Biochemist: The target is a DUF86 domain-containing protein from Gammaproteobacteria.

Target sequence: MDRFGDNYQESILEHVKQCLEELEELQAISTSRTWTRLEYRAAERLLHILIEAAIGYAKQRVKKTAVAIPSDAYQAFEKLVDLNILNAQELVTWKKIIGLRNVLVHDYLNLNRELIKSIIDKQDYKVIADFFAKA

Starting minibinder: SKAAAFRRALRGRDSRSPKQILYAVLMFLWVVDPETEEEAEAEAEAEELLDQLLRADPDFDFDDDDQ

Predicted structure:
Amino acid sequence: MDRFGDNYQESILEHVKQCLEELEELQAISTSRTWTRLEYRAAERLLHILIEAAIGYAKQRVKKTAVAIPSDAYQAFEKLVDLNILNAQELVTWKKIIGLRNVLVHDYLNLNRELIKSIIDKQDYKVIADFFAKA
Amino acid sequence: SKAAAFRRALRGRDSRSPKQILYAVLMFLWVVDPETEEEAEAEAEAEELLDQLLRADPDFDFDDDDQ
Repeated sequence: MDRFGDNYQESILEHVKQCLEELEELQAISTSRTWTRLEYRAAERLLHILIEAAIGYAKQRVKKTAVAIPSDAYQAFEKLVDLNILNAQELVTWKKIIGLRNVLVHDYLNLNRELIKSIIDKQDYKVIADFFAKA
Repeated sequence: SKAAAFRRALRGRDSRSPKQILYAVLMFLWVVDPETEEEAEAEAEAEELLDQLLRADPDFDFDDDDQ
């Protein structure tokens, strides 16, 4: 069956929607009180899941328009700019998001709460929502 | 200044891992809001360094937990 990628995209989009709703809930909590340890870990995990989903989605978009699958996240997003799906300014933001993913994969740094809280408080995760909505 | 602190964090040790450097860059770019011309110049330098780090480590996610 050659519709395998379409089923994958629908499953990813539903999961992304759930992650975004939970991140919005955590952001709302942050305005009224300090997060518990578990809530902080949830925010970190949800961001990681969301970013990985965005990278996978980007690689799939490039695969549908090119002969080769991008070997890494940065290459995938560069190709989206080449294809006029993203602009150069959006790529600057995605470089920061990919950098964040690279830091999150290695737990040895006990990711700084200040960084995670800043991302959630500034609602920077909404860039990822916009990517899924208009791509 | 915040720009000087950022540059000190990068120049303190030649043995810093790429991930430690990346973390310092992200802290500056994401958390610090530049207020001076010096800080805006440091922001541009940090963005260029981020680009270099992402190009240099394309497959960083191959840490298998059980290998």

Structural biologist: Every structure here, and every gain, loss or tie, is computed rather than measured.

Biochemist: What happens with L54K and F60Y in the binder?

Structural biologist: Leu54, on helix 3, rests against the target's Tyr74, Lys95 and Ile98, and loop residue Phe60 against its Asn102. Predicted affinity falls far below that of the starting design, with no reliable placement of the binder. A charge in Leu54's greasy niche is a plausible cause, though the two changes are not separated.

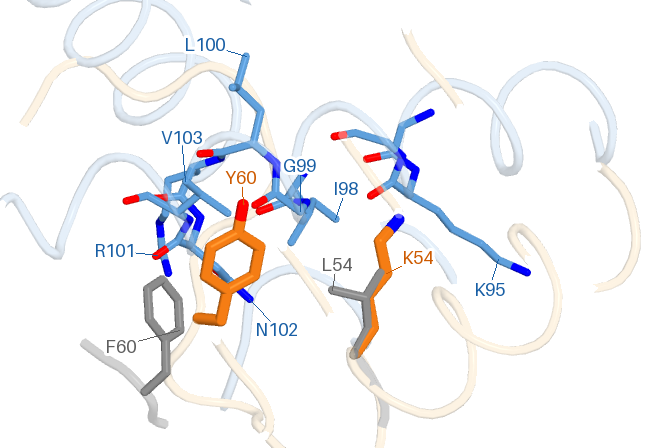
L54K and F60Y overlaid on the earlier pose, with old side chains gray, new ones orange and target residues, including Lys95, Ile98 and Asn102, blue. Here and below, any dashes link polar atoms that lie close in one sampled model; the discussion ignores those that don't recur across predictions.

Biochemist: How about K19P, L50I and L54Y?

Structural biologist: Lys19, on helix 2, hydrogen-bonds to the target's His106. On helix 3, Leu50 lies against target Lys95 and Lys96, a turn from Leu54's niche. The variant underperforms badly in silico and has no dependable bound structure. Proline may disturb the helix, and tyrosine may crowd the niche.

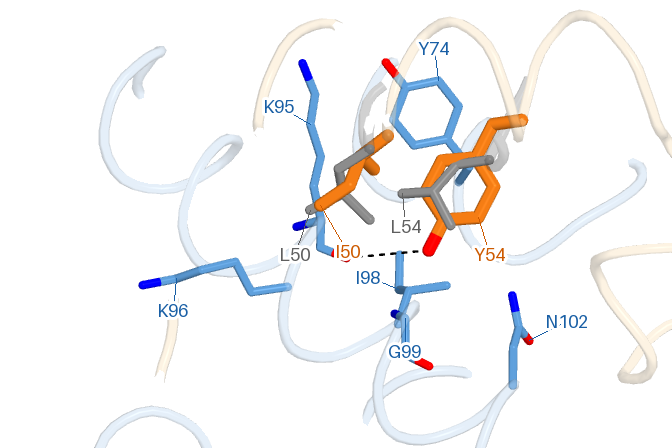
L54Y and L50I with target Tyr74, Lys95, Lys96 and Ile98.

Biochemist: And K19R alone, at that contact with the target's His106?

Structural biologist: Predicted affinity is about the same, so the starting design remains the current lead. Arg19 still touches His106 and hydrogen-bonds to target Tyr108 instead, while the binder's Trp30 loses its packing against target Asp124. It looks like an even trade.

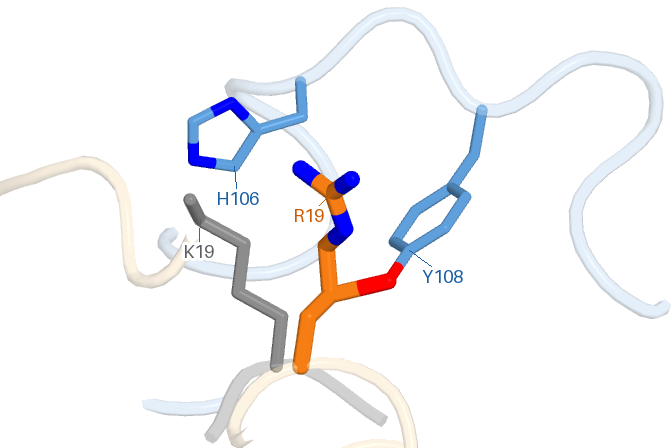
K19R with target His106 and Tyr108.

Biochemist: What do L50H and R55K do?

Structural biologist: Leu50 leans on the target's Lys95 and Lys96. Arg55, also on helix 3, hydrogen-bonds to target Tyr74 and forms a salt bridge with Glu78. This pair is predicted to bind far worse, and its position is uncertain. Histidine may suit the lysines' hydrocarbon stems poorly, and Lys55 may not replace arginine's several interactions.

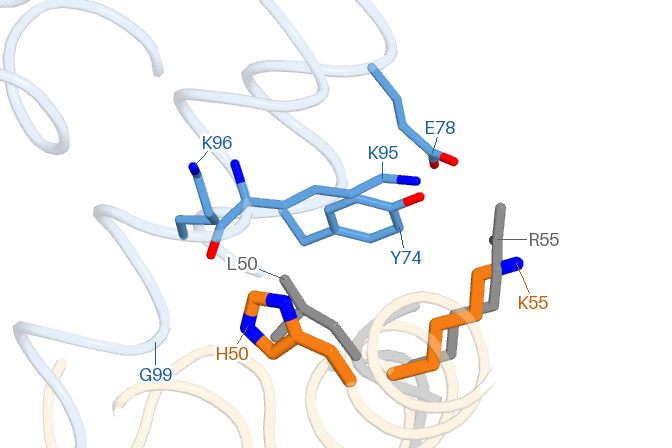
L50H and R55K with target Tyr74, Glu78, Lys95 and Lys96.

Biochemist: What about D61N?

Structural biologist: Asp61, in a binder loop, makes a salt bridge with the target's Arg101. The variant ties with the current lead in silico. Asn61 has no lasting target contact, which suggests that the bridge contributes little.

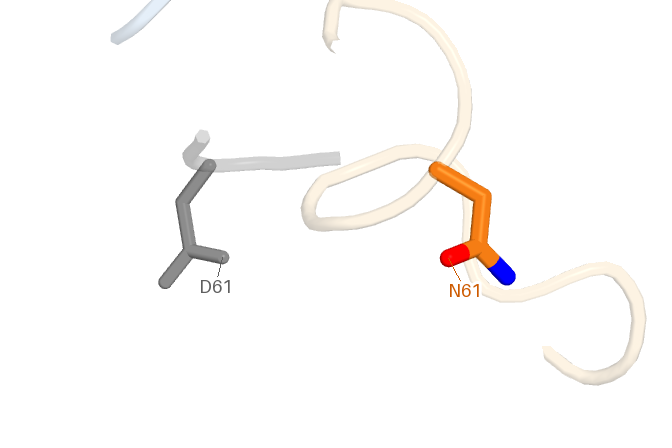
D61N, with the old binder laid onto the new pose and no target residue near enough to draw.

Biochemist: Suppose the binder takes L22Y, L29F and L50R.

Structural biologist: On helix 2, Leu22 covers the target's Gly99 and Val103, and Leu29 meets its Lys96, as does Leu50. Predicted affinity is far lower, and no convincing complex emerges. Three larger side chains may overfill a close fit, and arginine may be repelled by the target's lysines.

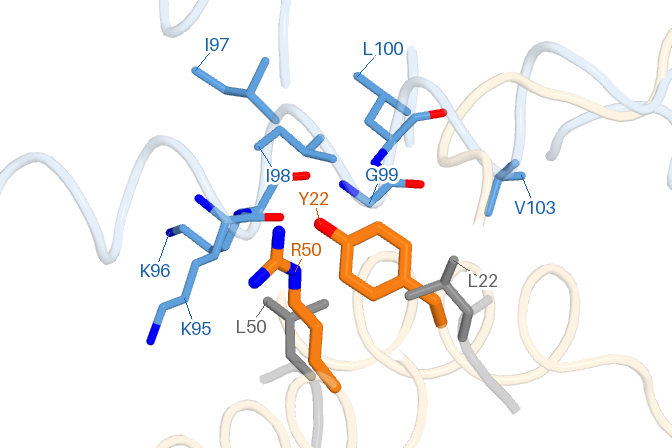
L50R and L22Y overlaid on the earlier pose, with target Lys95, Lys96, Gly99 and Val103.

Biochemist: How do S17D, D33G and D51E fare?

Structural biologist: In the loops, Ser17 has no regular partner, while Asp33 pairs with the target's Lys122. Asp51, on helix 3, engages target Tyr74 and Lys95. Predicted affinity falls steeply, leaving the binding mode unresolved. Losing one salt bridge and altering the reach of another could be responsible.

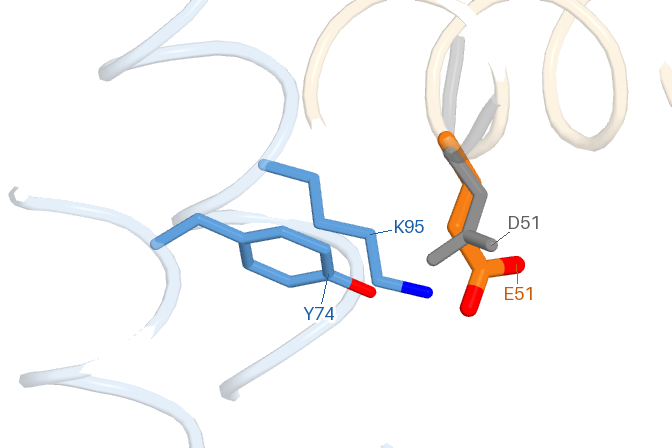
D51E overlaid on the earlier pose, with target Tyr74 and Lys95.

Biochemist: And D33F with R55H, where the old residues form salt bridges to the target's Lys122 and Glu78?

Structural biologist: That variant underperforms in silico. Phe33 finds no steady partner. His55 still touches target Tyr74 and hydrogen-bonds to Glu78, but the binder's Asp51 loses its packing against Tyr74. Giving up both salt bridges probably matters.

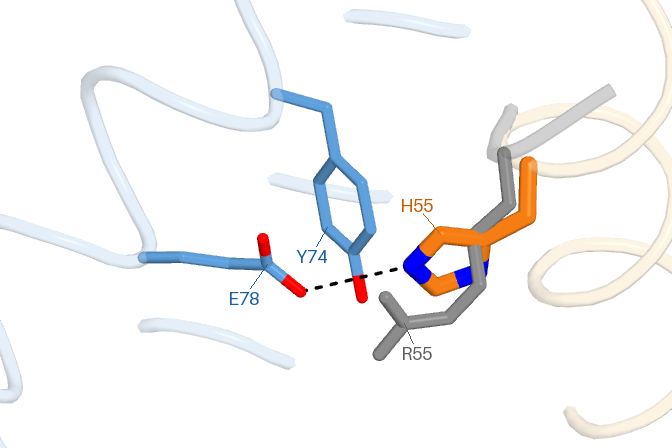
R55H with target Tyr74 and Glu78.

Biochemist: What comes of L22I, L50V and R55K?

Structural biologist: On the target, Leu22 contacts Gly99 and Val103, Leu50 the two lysines, and Arg55 Tyr74 and Glu78. Predicted affinity is lower. The binder sits differently, and none of the new residues holds a contact. Side-chain shape seems to count even when charge and hydrophobicity are conserved.

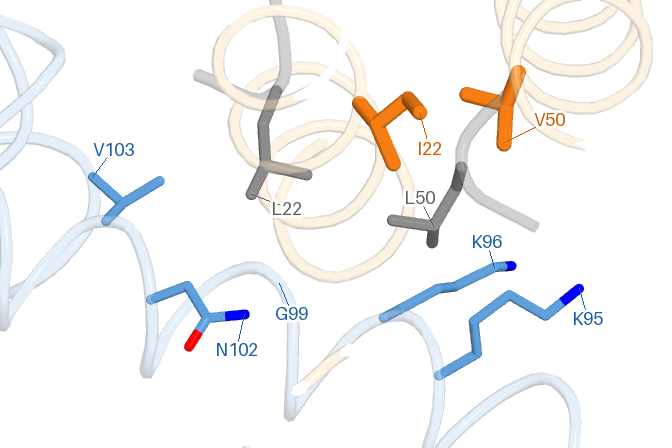
L22I and L50V with target Lys95, Lys96, Gly99 and Val103.

Biochemist: What does Y23D do?

Structural biologist: Tyr23, on helix 2, lies against the target's Leu111 and Asn112. Predicted affinity hardly moves. Asp23 only grazes target Val103, and the binder's Trp30 loses its contact with target Leu100 and its hydrogen bond to Asp124. The ring at 23 appears dispensable.

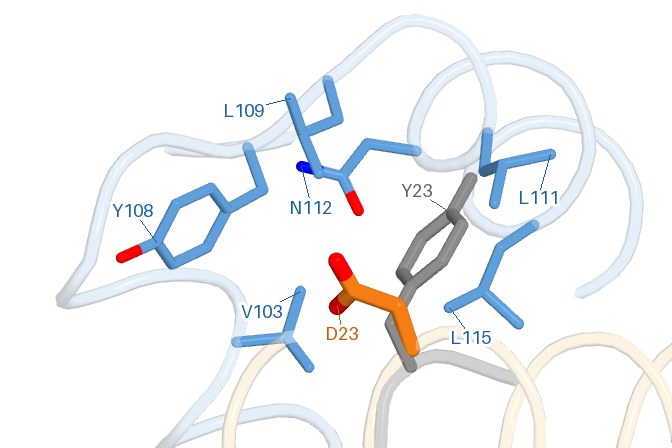
Y23D with target Val103, Leu111 and Asn112.

Biochemist: And Y23Q together with M27T?

Structural biologist: Met27, a turn beyond Tyr23 and its partners, touches the target's Glu114 and Leu115. This variant outperforms the starting design in silico and becomes the current lead. Gln23 stays against target Leu111 and Asn112 and hydrogen-bonds to the backbone of Asn110 and Asn112, while Thr27 also hydrogen-bonds to Asn112. Satisfying this target loop's polar groups likely helps, though neither change can take sole credit.

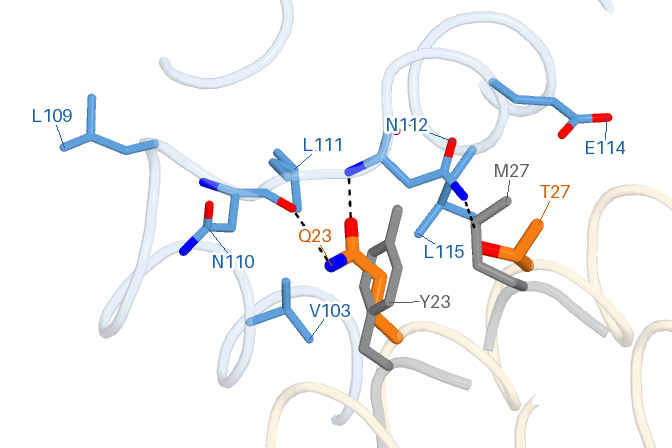
Y23Q and M27T with target Asn110, Leu111, Asn112, Glu114 and Leu115.

Biochemist: With those carried forward, what about D59A and F62A?

Structural biologist: Both are in a binder loop, where Asp59 has no consistent contact and Phe62 brushes the target's Arg101. The variant is predicted to bind about as well as the current lead and is not kept. Ala59 stays free and Ala62 skims target Ser71, so neither original side chain seems essential here.

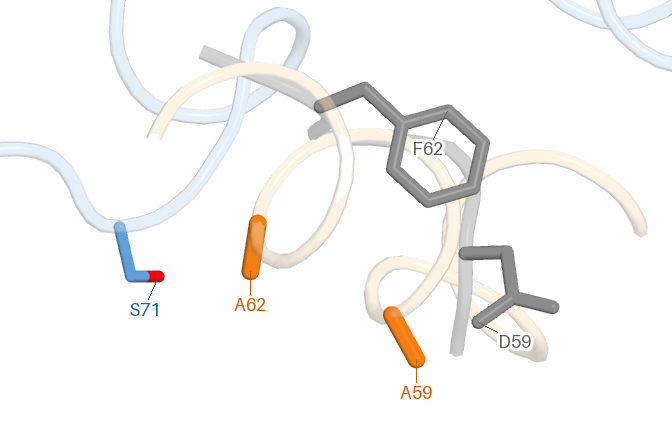
F62A and D59A with target Ser71, the old binder laid onto the new pose.

Biochemist: How about D57S and F60Y?

Structural biologist: Loop residue Asp57 lacks a steady partner, while Phe60 touches the target's Asn102 and makes a backbone hydrogen bond to its Arg101. Predicted affinity stays level, and the current lead stands. Ser57 just reaches Asn102, Tyr60 disengages, and the binder's Pro58 settles against target Asp72, perhaps offsetting the loss.

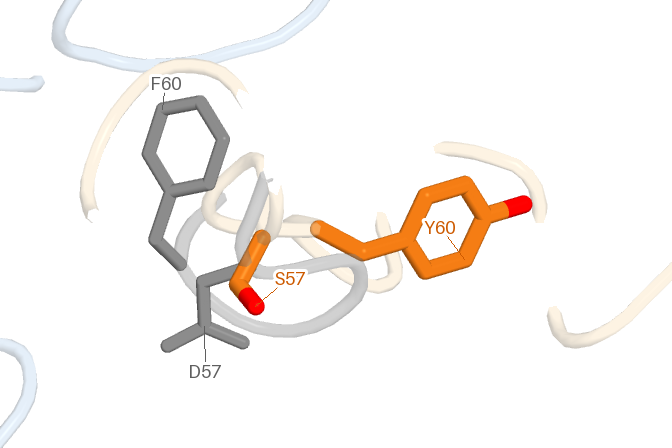
F60Y and D57S, with the old binder laid onto the new pose and no target residue near enough to draw.

Biochemist: What happens with E47A and L50V?

Structural biologist: Glu47, on helix 3, lightly contacts the target's Val92, and Leu50 spans its Lys95 and Lys96. The variant is predicted to bind worse. Ala47 has no partner, Val50 reaches only Lys95, and the binder's Asp61 loses a contact with target Asp72. Valine may be too short, which fits the earlier L50V variant, although neither isolates it.

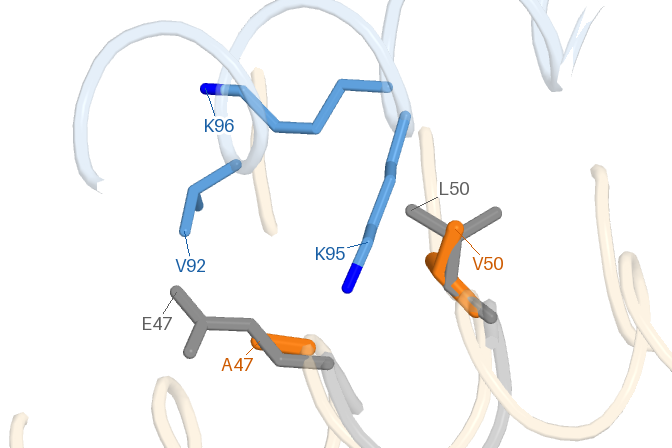
L50V and E47A with target Val92, Lys95 and Lys96.

Biochemist: And L50Q with F62W, at those same target lysines and the light contact with target Arg101?

Structural biologist: Predicted affinity falls sharply, and the binder cannot be placed with any certainty. There are no new contacts to explain it, but a polar residue at 50 or a bulkier ring at 62 could be the cause.

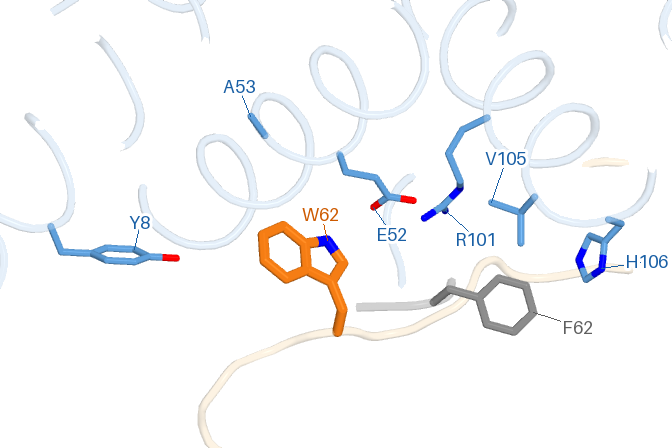
F62W overlaid on the earlier pose, with target residues including Arg101, Val105 and His106.

Biochemist: What do A24I, W30F and V31T do on helix 2?

Structural biologist: Ala24 has no stable contact, and Val31 touches the target's Glu114. Trp30 nestles among target Lys96, Ile97, Leu100, Leu115 and Ile119 and hydrogen-bonds to Asp124. Predicted affinity rises, making this the current lead. Phe30 gives up Ile97, Leu100 and that hydrogen bond, but keeps the other packing and the backbone bonds to target Ser118 and Lys122. Thr31 makes only glancing contacts, and Ile24 no steady ones. The smaller ring may fit more easily, but the contacts do not explain the gain.

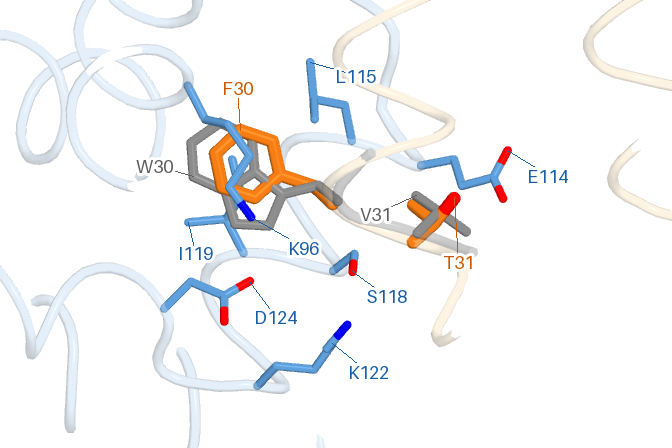
W30F and V31T with target Lys96, Glu114, Leu115, Ile119 and Asp124.

Biochemist: On that background, what about F60G?

Structural biologist: In this design, Phe60 only brushes the target's Arg101, Asn102 and His106. Predicted affinity is higher, and the change is kept. Gly60 itself makes little contact, but the binder's backbone gains hydrogen bonds from Asp57 to target Asn102 and from Pro58 to Arg101 and Asn102. Its Gln23 loses a contact with target Val103. Glycine's small size and flexibility probably let the loop lie closer.

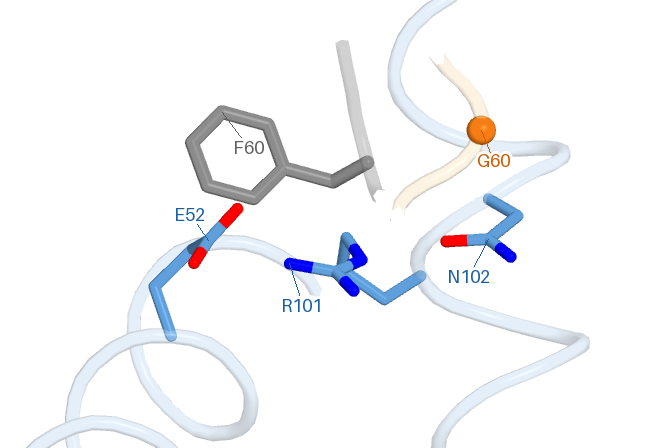
F60G with target Glu52, Arg101 and Asn102.

Biochemist: Which design comes out best overall?

Structural biologist: The one carrying Y23Q, A24I, M27T, W30F, V31T and F60G. It is predicted to bind far better than the start, with a confidently modelled interface.

Final sequence: SKAAAFRRALRGRDSRSPKQILQIVLTFLFTVDPETEEEAEAEAEAEELLDQLLRADPDGDFDDDDQ

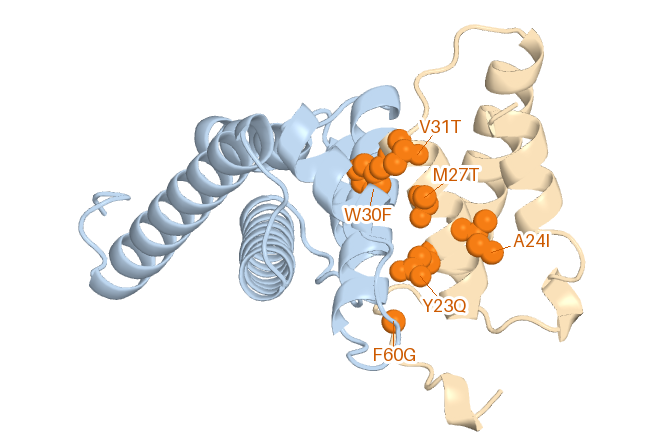
The whole final complex, with the target pale blue, the binder pale orange and side chains that differ from the start as orange spheres.

Biochemist: So what does this target want from a binder?

Structural biologist: The predictions favor a hydrophobic face on helix 2, with Leu22, Leu26 and Leu29 along the target's Lys96, Gly99 and Val103, and Phe30 against its Leu115 and Ile119. Beside that face, they favor glutamine at 23, which can hydrogen-bond to the target's backbone at Asn110, paired with threonine at 27.

On helix 3, they favor keeping Leu50 and Leu54 against target Lys95, Lys96 and Ile98. The binder's Asp33, Asp51 and Arg55 supply charges that complement target Lys122, Lys95 and Glu78, respectively. The following loop tolerates several substitutions and does best with glycine at 60, its backbone meeting target Arg101 and Asn102.

The predictions disfavor variants that replace the leucines at 22, 29, 50 or 54, put proline at 19, or alter those three charged residues. Those changes all come in combinations, so the cost of each alone is uncertain.